# A nanobody against an FeS cluster biogenesis protein

A helical tyrosine is the landmark of this site on an FeS cluster biogenesis domain-containing protein from Bacillaceae. Beside it lie strands bearing methionine, lysine and isoleucine, and loops carrying glutamine, proline and arginine. All structures and binding effects described here were computed, and none was measured.

Target sequence: MKVHFTELAKDQLDSYYNEHQQQAGLQLLYDTDGCGCSVDGVFILTIQDEQEHVDMELSSNYRPVGIESRHAVFLDEEMTVDFLPKYQTFMLKSDQQIINPRMRFVSRRENDGEET

Starting nanobody sequence: QVQLQESGGGLVQAGGSLRLSCAASGGTFSTYNMGWFRQAPGKEREFVAASFREVDLTYYADSVRGRFTISRDNAKNTVYLEMNSLKPEDTAVYYCAAWRSPIVRLSGGGSADFWGQGTQVTVSS

Folding the sequences together gives this model.
Amino acid sequence: MKVHFTELAKDQLDSYYNEHQQQAGLQLLYDTDGCGCSVDGVFILTIQDEQEHVDMELSSNYRPVGIESRHAVFLDEEMTVDFLPKYQTFMLKSDQQIINPRMRFVSRRENDGEET
Amino acid sequence: QVQLQESGGGLVQAGGSLRLSCAASGGTFSTYNMGWFRQAPGKEREFVAASFREVDLTYYADSVRGRFTISRDNAKNTVYLEMNSLKPEDTAVYYCAAWRSPIVRLSGGGSADFWGQGTQVTVSS
Repeated sequence: MKVHFTELAKDQLDSYYNEHQQQAGLQLLYDTDGCGCSVDGVFILTIQDEQEHVDMELSSNYRPVGIESRHAVFLDEEMTVDFLPKYQTFMLKSDQQIINPRMRFVSRRENDGEET
Repeated sequence: QVQLQESGGGLVQAGGSLRLSCAASGGTFSTYNMGWFRQAPGKEREFVAASFREVDLTYYADSVRGRFTISRDNAKNTVYLEMNSLKPEDTAVYYCAAWRSPIVRLSGGGSADFWGQGTQVTVSS
């Protein structure tokens, strides 16, 4: 499985990485909100925590990208992460589908908590 | 139960312009993503444009980007496709579609909760 980052997407993420001197890879995280049976989960783009395990790594033209392998069924063999300046949002897509038209970048996981 | 009715199709010369309308009835229009697909003879139905309700985001197939504009009027429960610089390869039946999922199928004829009956657009060279 491959992820291609467009130049716009790389520029947007580089702004964050340089400003915060970040070294961690990226993760496509399947977020299931839990708010309803009529809404499936969506992918968000986030920074890997040093203690988080991703069990599958995608080929990337940018930084390392990880996923949980159980979520690969919702993805495609070749994908693109784009950034849409007009809407200030990322998009996850492939030749077959738009997987998330407005993919959030979450630079810090909420509640950073190791708390359970 | 959303019902979709397209109008505004017709015959136009290459380089011309046309505006399609899709009137929606039944259900709550503002809760749906709206879009346009098209099917040329002997081809699969393909994605043209989408207007996503949650973020007022529009997205276009590469073949039409810069020439076509999708818009919606929530007061009239209508979505529009303004087509400029039309080419013979734009000749197709154009279908209005409504769906709730954030996912848009670009291949395999598309996927939507509701489809219109289609309107013919013919671009002569």

Residues are numbered sequentially along each chain, without an antibody numbering scheme. At the start, the binder's CDR2 loop lay against target L84, Y87, M91, K93, I98, P101 and R102. In CDR3, binder V104 and L106 made backbone hydrogen bonds with target I98 and Q96. Each step changed the current lead and was compared with it.

## Where CDR2 and CDR3 meet the target

The first step, F52V+P102R+I103V, greatly reduced predicted binding. Binder F52 in CDR2 and P102 in CDR3 had both rested on target P101, and binder I103 on target Q97. The variant had no reliable pose, so lost nonpolar surface around the target's proline is only a possible explanation.

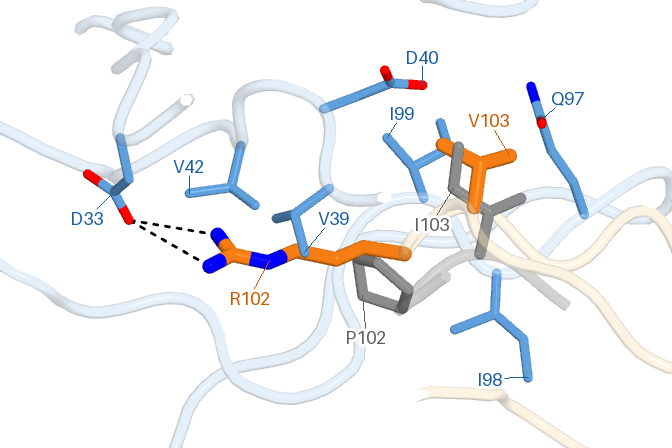
P102R and I103V near target V42, Q97, I98 and I99, with old side chains gray, new ones orange and target residues blue. These views use one predicted model apiece and draw its polar contacts as dashes; only those that persist from model to model count as bonds in the text.

Y59R, in CDR2, came out far behind in the prediction. The binder's tyrosine had lain against target M91, K93 and I98. No dependable pose emerged, but arginine would replace a flat ring with a flexible, positive side chain beside a lysine.

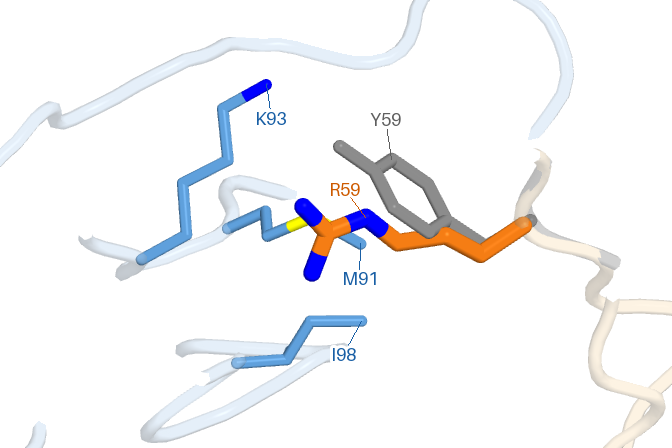
Y59R laid onto the earlier pose, beside target M91, K93 and I98.

With V55T+L106V, predicted binding was reduced. Binder V55 had touched target R102, while L106 had covered target Q96, Q97 and I98. Threonine adds polarity and valine has less reach than leucine, but the uncertain pose left their roles unresolved.

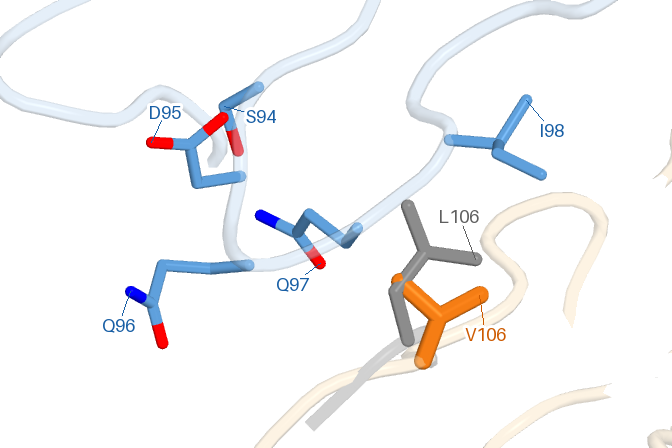
L106V beside the target stretch from S94 to I98.

## Target Y87 and its neighbors

T58V+S107Y came out ahead in the prediction and became the current lead. In CDR2, valine gave up threonine's side-chain hydrogen bond to target Y87 but kept the backbone one, so the hydroxyl appeared dispensable. In CDR3, S107 had grazed target Q96, and Y107 only brushed D95 and Q96. These contacts did not explain the gain or show which change supplied it.

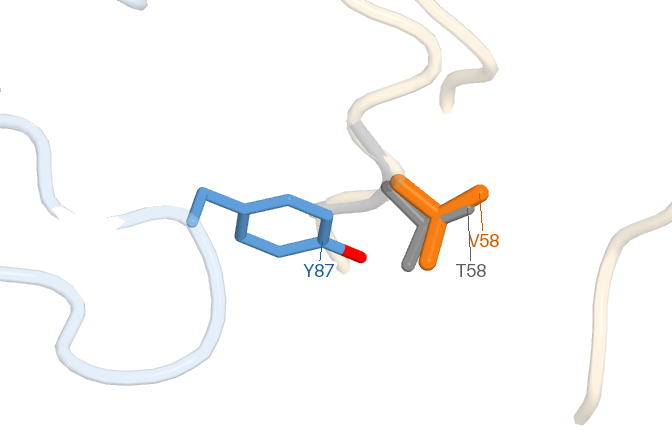
T58V next to target Y87.

Predicted binding fell sharply with V58F+L106P, which could not be placed with confidence. Both original residues had made backbone hydrogen bonds, V58 to target Y87 and L106 to target Q96. Proline lacks an amide hydrogen and restricts the backbone, so it may have disturbed the CDR3 pairing, though the bulky phenylalanine could also have contributed.

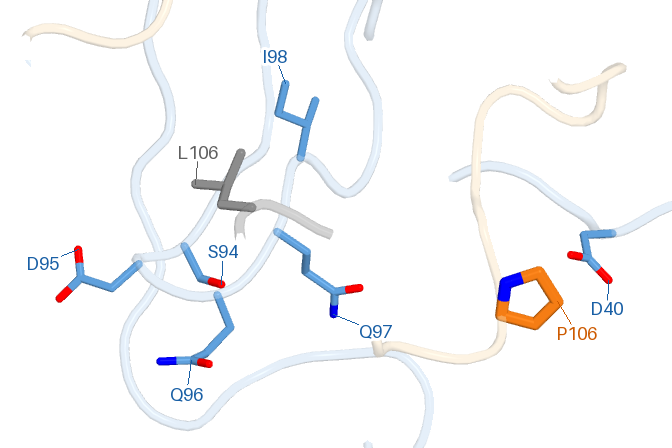
L106P laid onto the earlier pose, near target S94 through I98.

L57V+P102V+I103L also left predicted binding greatly reduced. Shortening binder L57 in CDR2 preserved contact with target Y87 but lost L84. Binder V102 still met target P101, and L103 settled against Q97, which isoleucine had only skimmed in the current lead. The lost leucine contact or the loss of proline's stiffness might have been responsible.

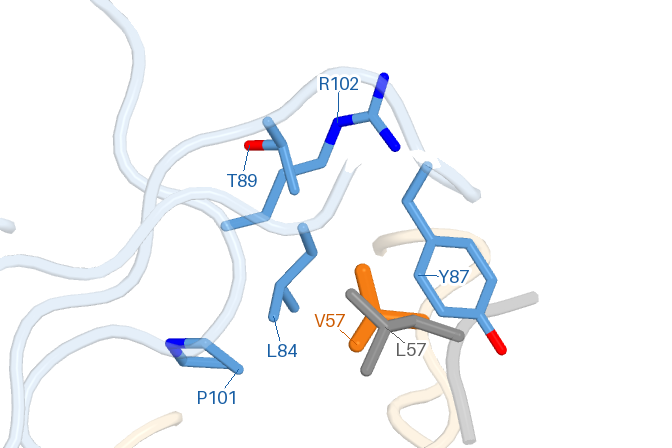
L57V among target L84, Y87, T89, P101 and R102.

## The strand from Q97 to I99

I103R alone improved predicted binding and was carried forward. Isoleucine had made only glancing contact with target Q97, I98 and I99. Arginine lay along Q97 and I99 and hydrogen-bonded to Q97 and the backbone of target F74, while binder P102 gained contact with target V42. Arginine probably suited this spot because its long stem can cover a surface while its tip donates hydrogen bonds.

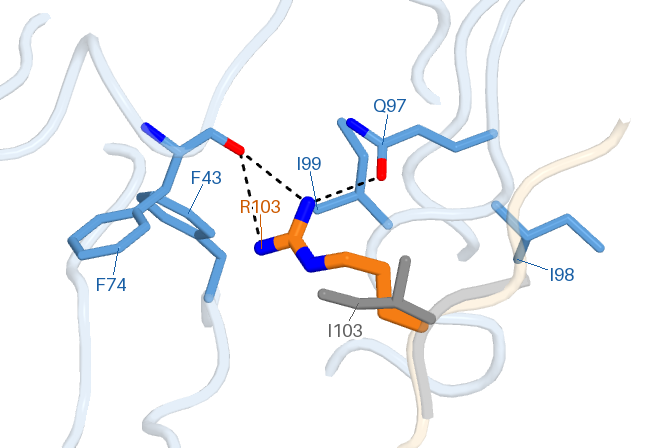
I103R with target F43, F74, Q97, I98 and I99.

L57F+Y59G+L106E fell far behind in the prediction and gave no trustworthy pose. Glycine removed the side chain that had covered target M91 and I98 and, in this lead, hydrogen-bonded to K93. Phenylalanine added bulk by target L84 and Y87, and glutamate brought negative charge near D95. Any of these could have hurt.

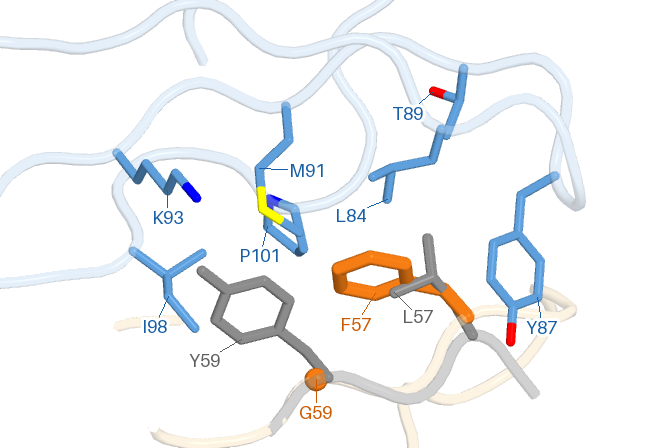
L57F and Y59G laid onto the earlier pose, near target L84, Y87, M91, K93 and I98.

L106S reduced predicted binding. Serine kept the backbone pairing with target Q96 and added hydrogen bonds to the backbone of D95 and Q96, but lost leucine's contact with Q97 and I98. The new polar contacts apparently did not make up for the uncovered surface.

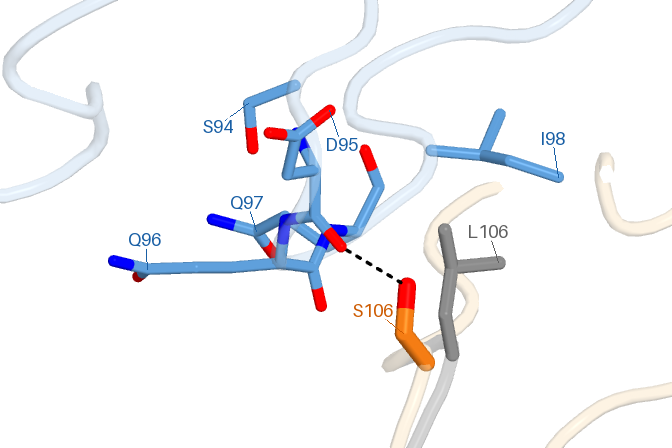
L106S beside target S94, D95, Q96, Q97 and I98.

R103Y came out far behind in the prediction. Tyrosine still touched target I99, but the contact with Q97 and the hydrogen bonds to Q97 and F74 disappeared, as did binder P102's contact with target V42. Size alone seemed insufficient, since a rigid ring cannot place polar groups as arginine does.

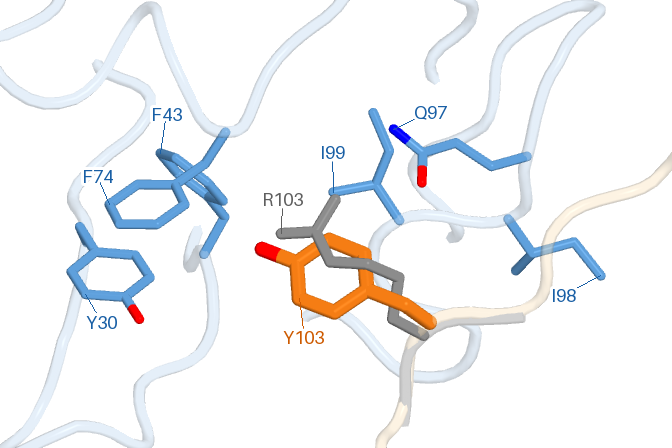
R103Y near target Y30, F43, F74, Q97, I98 and I99.

## CDR2 beside Y87 and R102

V58M left predicted binding essentially unchanged, and valine stayed in the current lead. Methionine made the same backbone hydrogen bond to target Y87 and added no contact. A bond made through the main chain plausibly leaves some freedom in the side chain.

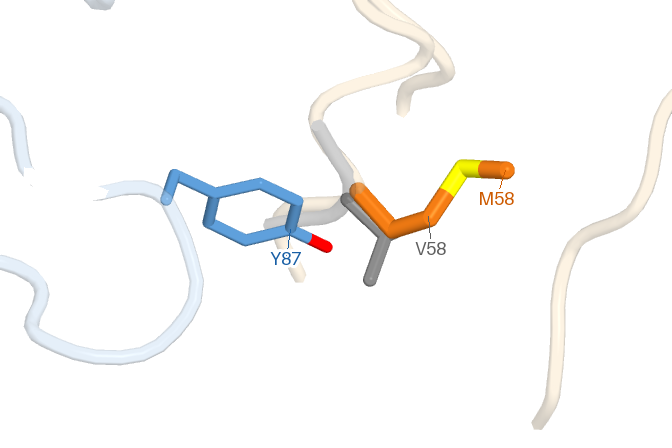
V58M alongside target Y87.

Predicted binding improved with V55I+V58L+G109Q, and all three changes entered the current lead. Binder I55 kept valine's contact with target R102 and also reached Y87, while L58 preserved the backbone bond to Y87. Position 109 in CDR3 had no persistent target contact before or after, and binder P102 lost touch with target P101. Isoleucine's extra reach is a reasonable explanation, but it was never tested alone.

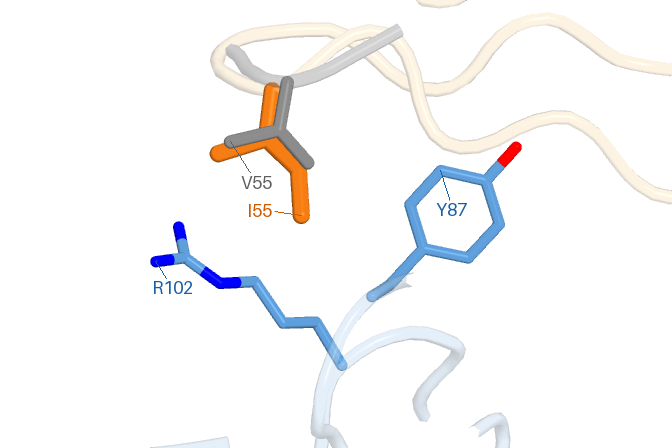
V55I with target Y87 and R102.

I55F+D56T+L106Y greatly reduced predicted binding. Binder F55 retained target R102 but lost Y87, which position 56 barely reached as either residue. Y106 kept leucine's contacts and added target D95. Elsewhere, binder L57, P102 and R103 stopped resting on target L84, V42 and Q97, respectively. The larger rings may have shifted both loops, though no single change could be blamed.

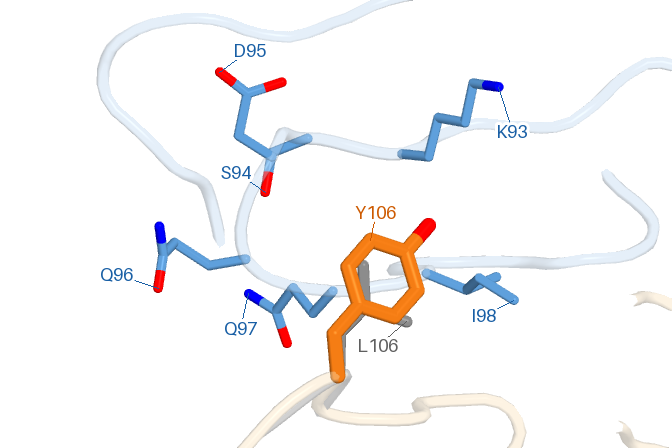
L106Y against the target stretch from K93 to I98.

## The surface around K93 and I98

Y59F+L106A came out far behind in the prediction. Phenylalanine still covered target M91 and I98 but had no hydroxyl to bond with K93. Alanine kept its hold on target Q96 while losing Q97 and I98, much as serine had. Binder L57 and P102 gained contact with target P101, which apparently did not compensate. The hydroxyl's own contribution remained unresolved.

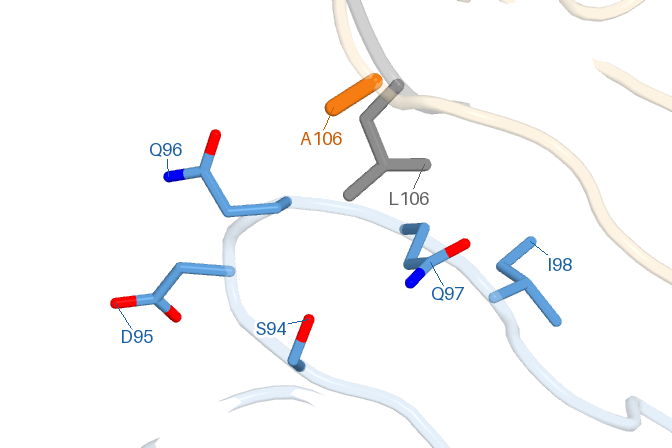
L106A near target S94 through I98.

With L106R, predicted binding was about the same, and leucine was retained. Arginine preserved the backbone pairing with target Q96 and the coverage of Q96, Q97 and I98, adding contact with D95 and a hydrogen bond to the S94 backbone. Set beside serine, this suggested that reaching along the strand mattered more than extra hydrogen bonds.

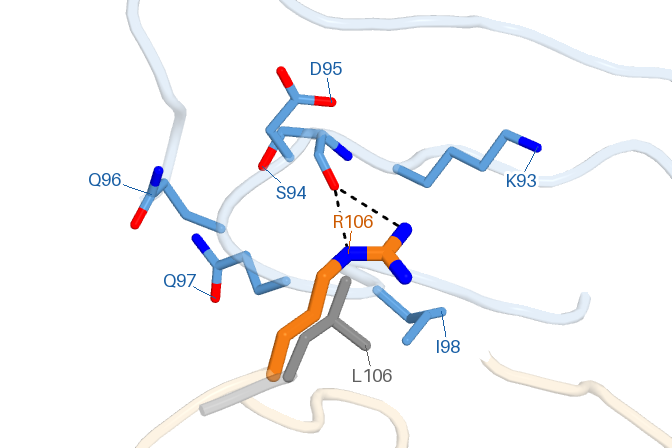
L106R along target K93 through I98.

F52L+Y59S+P102N lowered predicted binding steeply. Binder L52 kept target P101 but lost I98, which F52 had touched in this lead. S59 lost target M91 and K93 and only grazed I98, and N102 loosened proline's contact with target V42. Binder E54's salt bridge with target R102 also disappeared, along with the contacts of binder I55 with Y87 and L57 with L84. Less nonpolar surface across both loops probably loosened the fit.

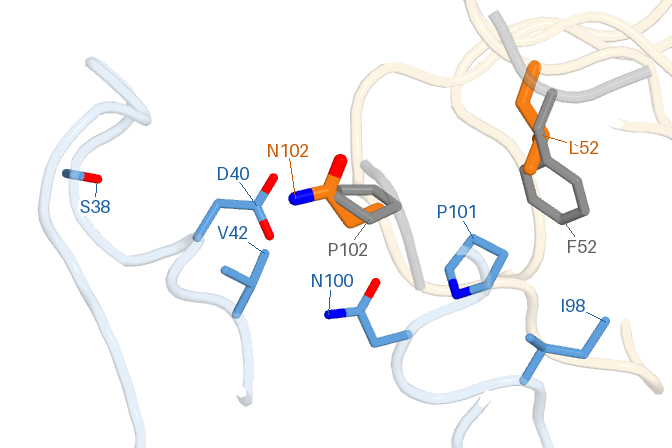
P102N and F52L near target V42, I98, N100 and P101.

Y59R, now made in the current lead, came out behind in the prediction. Arginine touched target L84, M91 and I98, but tyrosine's hydrogen bond to K93 gave way to like charges close together. Binder L57 gained target P101, while F52 lost target I98. Repulsion from K93 would fit both this result and the earlier Y59R step.

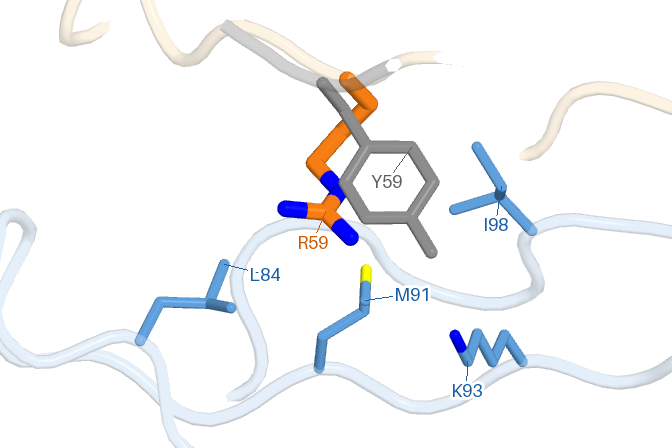
Y59R among target L84, M91, K93 and I98.

## The whole interface

The best design was the lead produced by V55I+V58L+G109Q. Relative to the start it carried V55I+T58L+I103R+S107Y+G109Q, with greatly improved predicted binding and a confidently modelled interface.

Final nanobody sequence: QVQLQESGGGLVQAGGSLRLSCAASGGTFSTYNMGWFRQAPGKEREFVAASFREIDLLYYADSVRGRFTISRDNAKNTVYLEMNSLKPEDTAVYYCAAWRSPRVRLYGQGSADFWGQGTQVTVSS

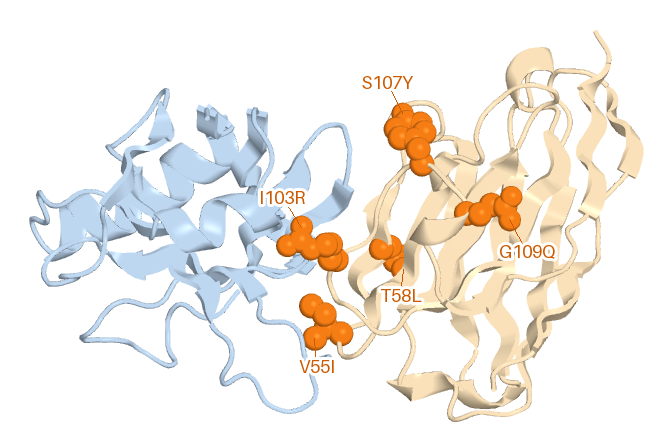
The final complex, with the target pale blue, the binder pale orange and side chains that differ from the start as orange spheres.

In CDR3, the predictions favored backbone pairing from binder V104 and L106 to target I98 and Q96. Position 106 did best with leucine or arginine, both long enough to cover Q97 and I98. The clearest preference was arginine at binder 103, lying on target Q97 and I99 and bonding to Q97 and the F74 backbone.

In CDR2, they favored tyrosine at binder 59, covering target M91 and I98 and bonding to K93. Binder I55 and L57 supplied aliphatic contact around target Y87, and E54 paired with target R102. Position 58 bonded through its backbone and accepted valine, methionine or leucine. The best design also kept binder F52 against target I98 and P101, and P102 against V42, though the support for these and for I55 and L57 came only from combined changes.

The predictions argued against positive charge beside target K93, tyrosine in place of binder R103, and a short side chain at binder 106, even one that adds hydrogen bonds.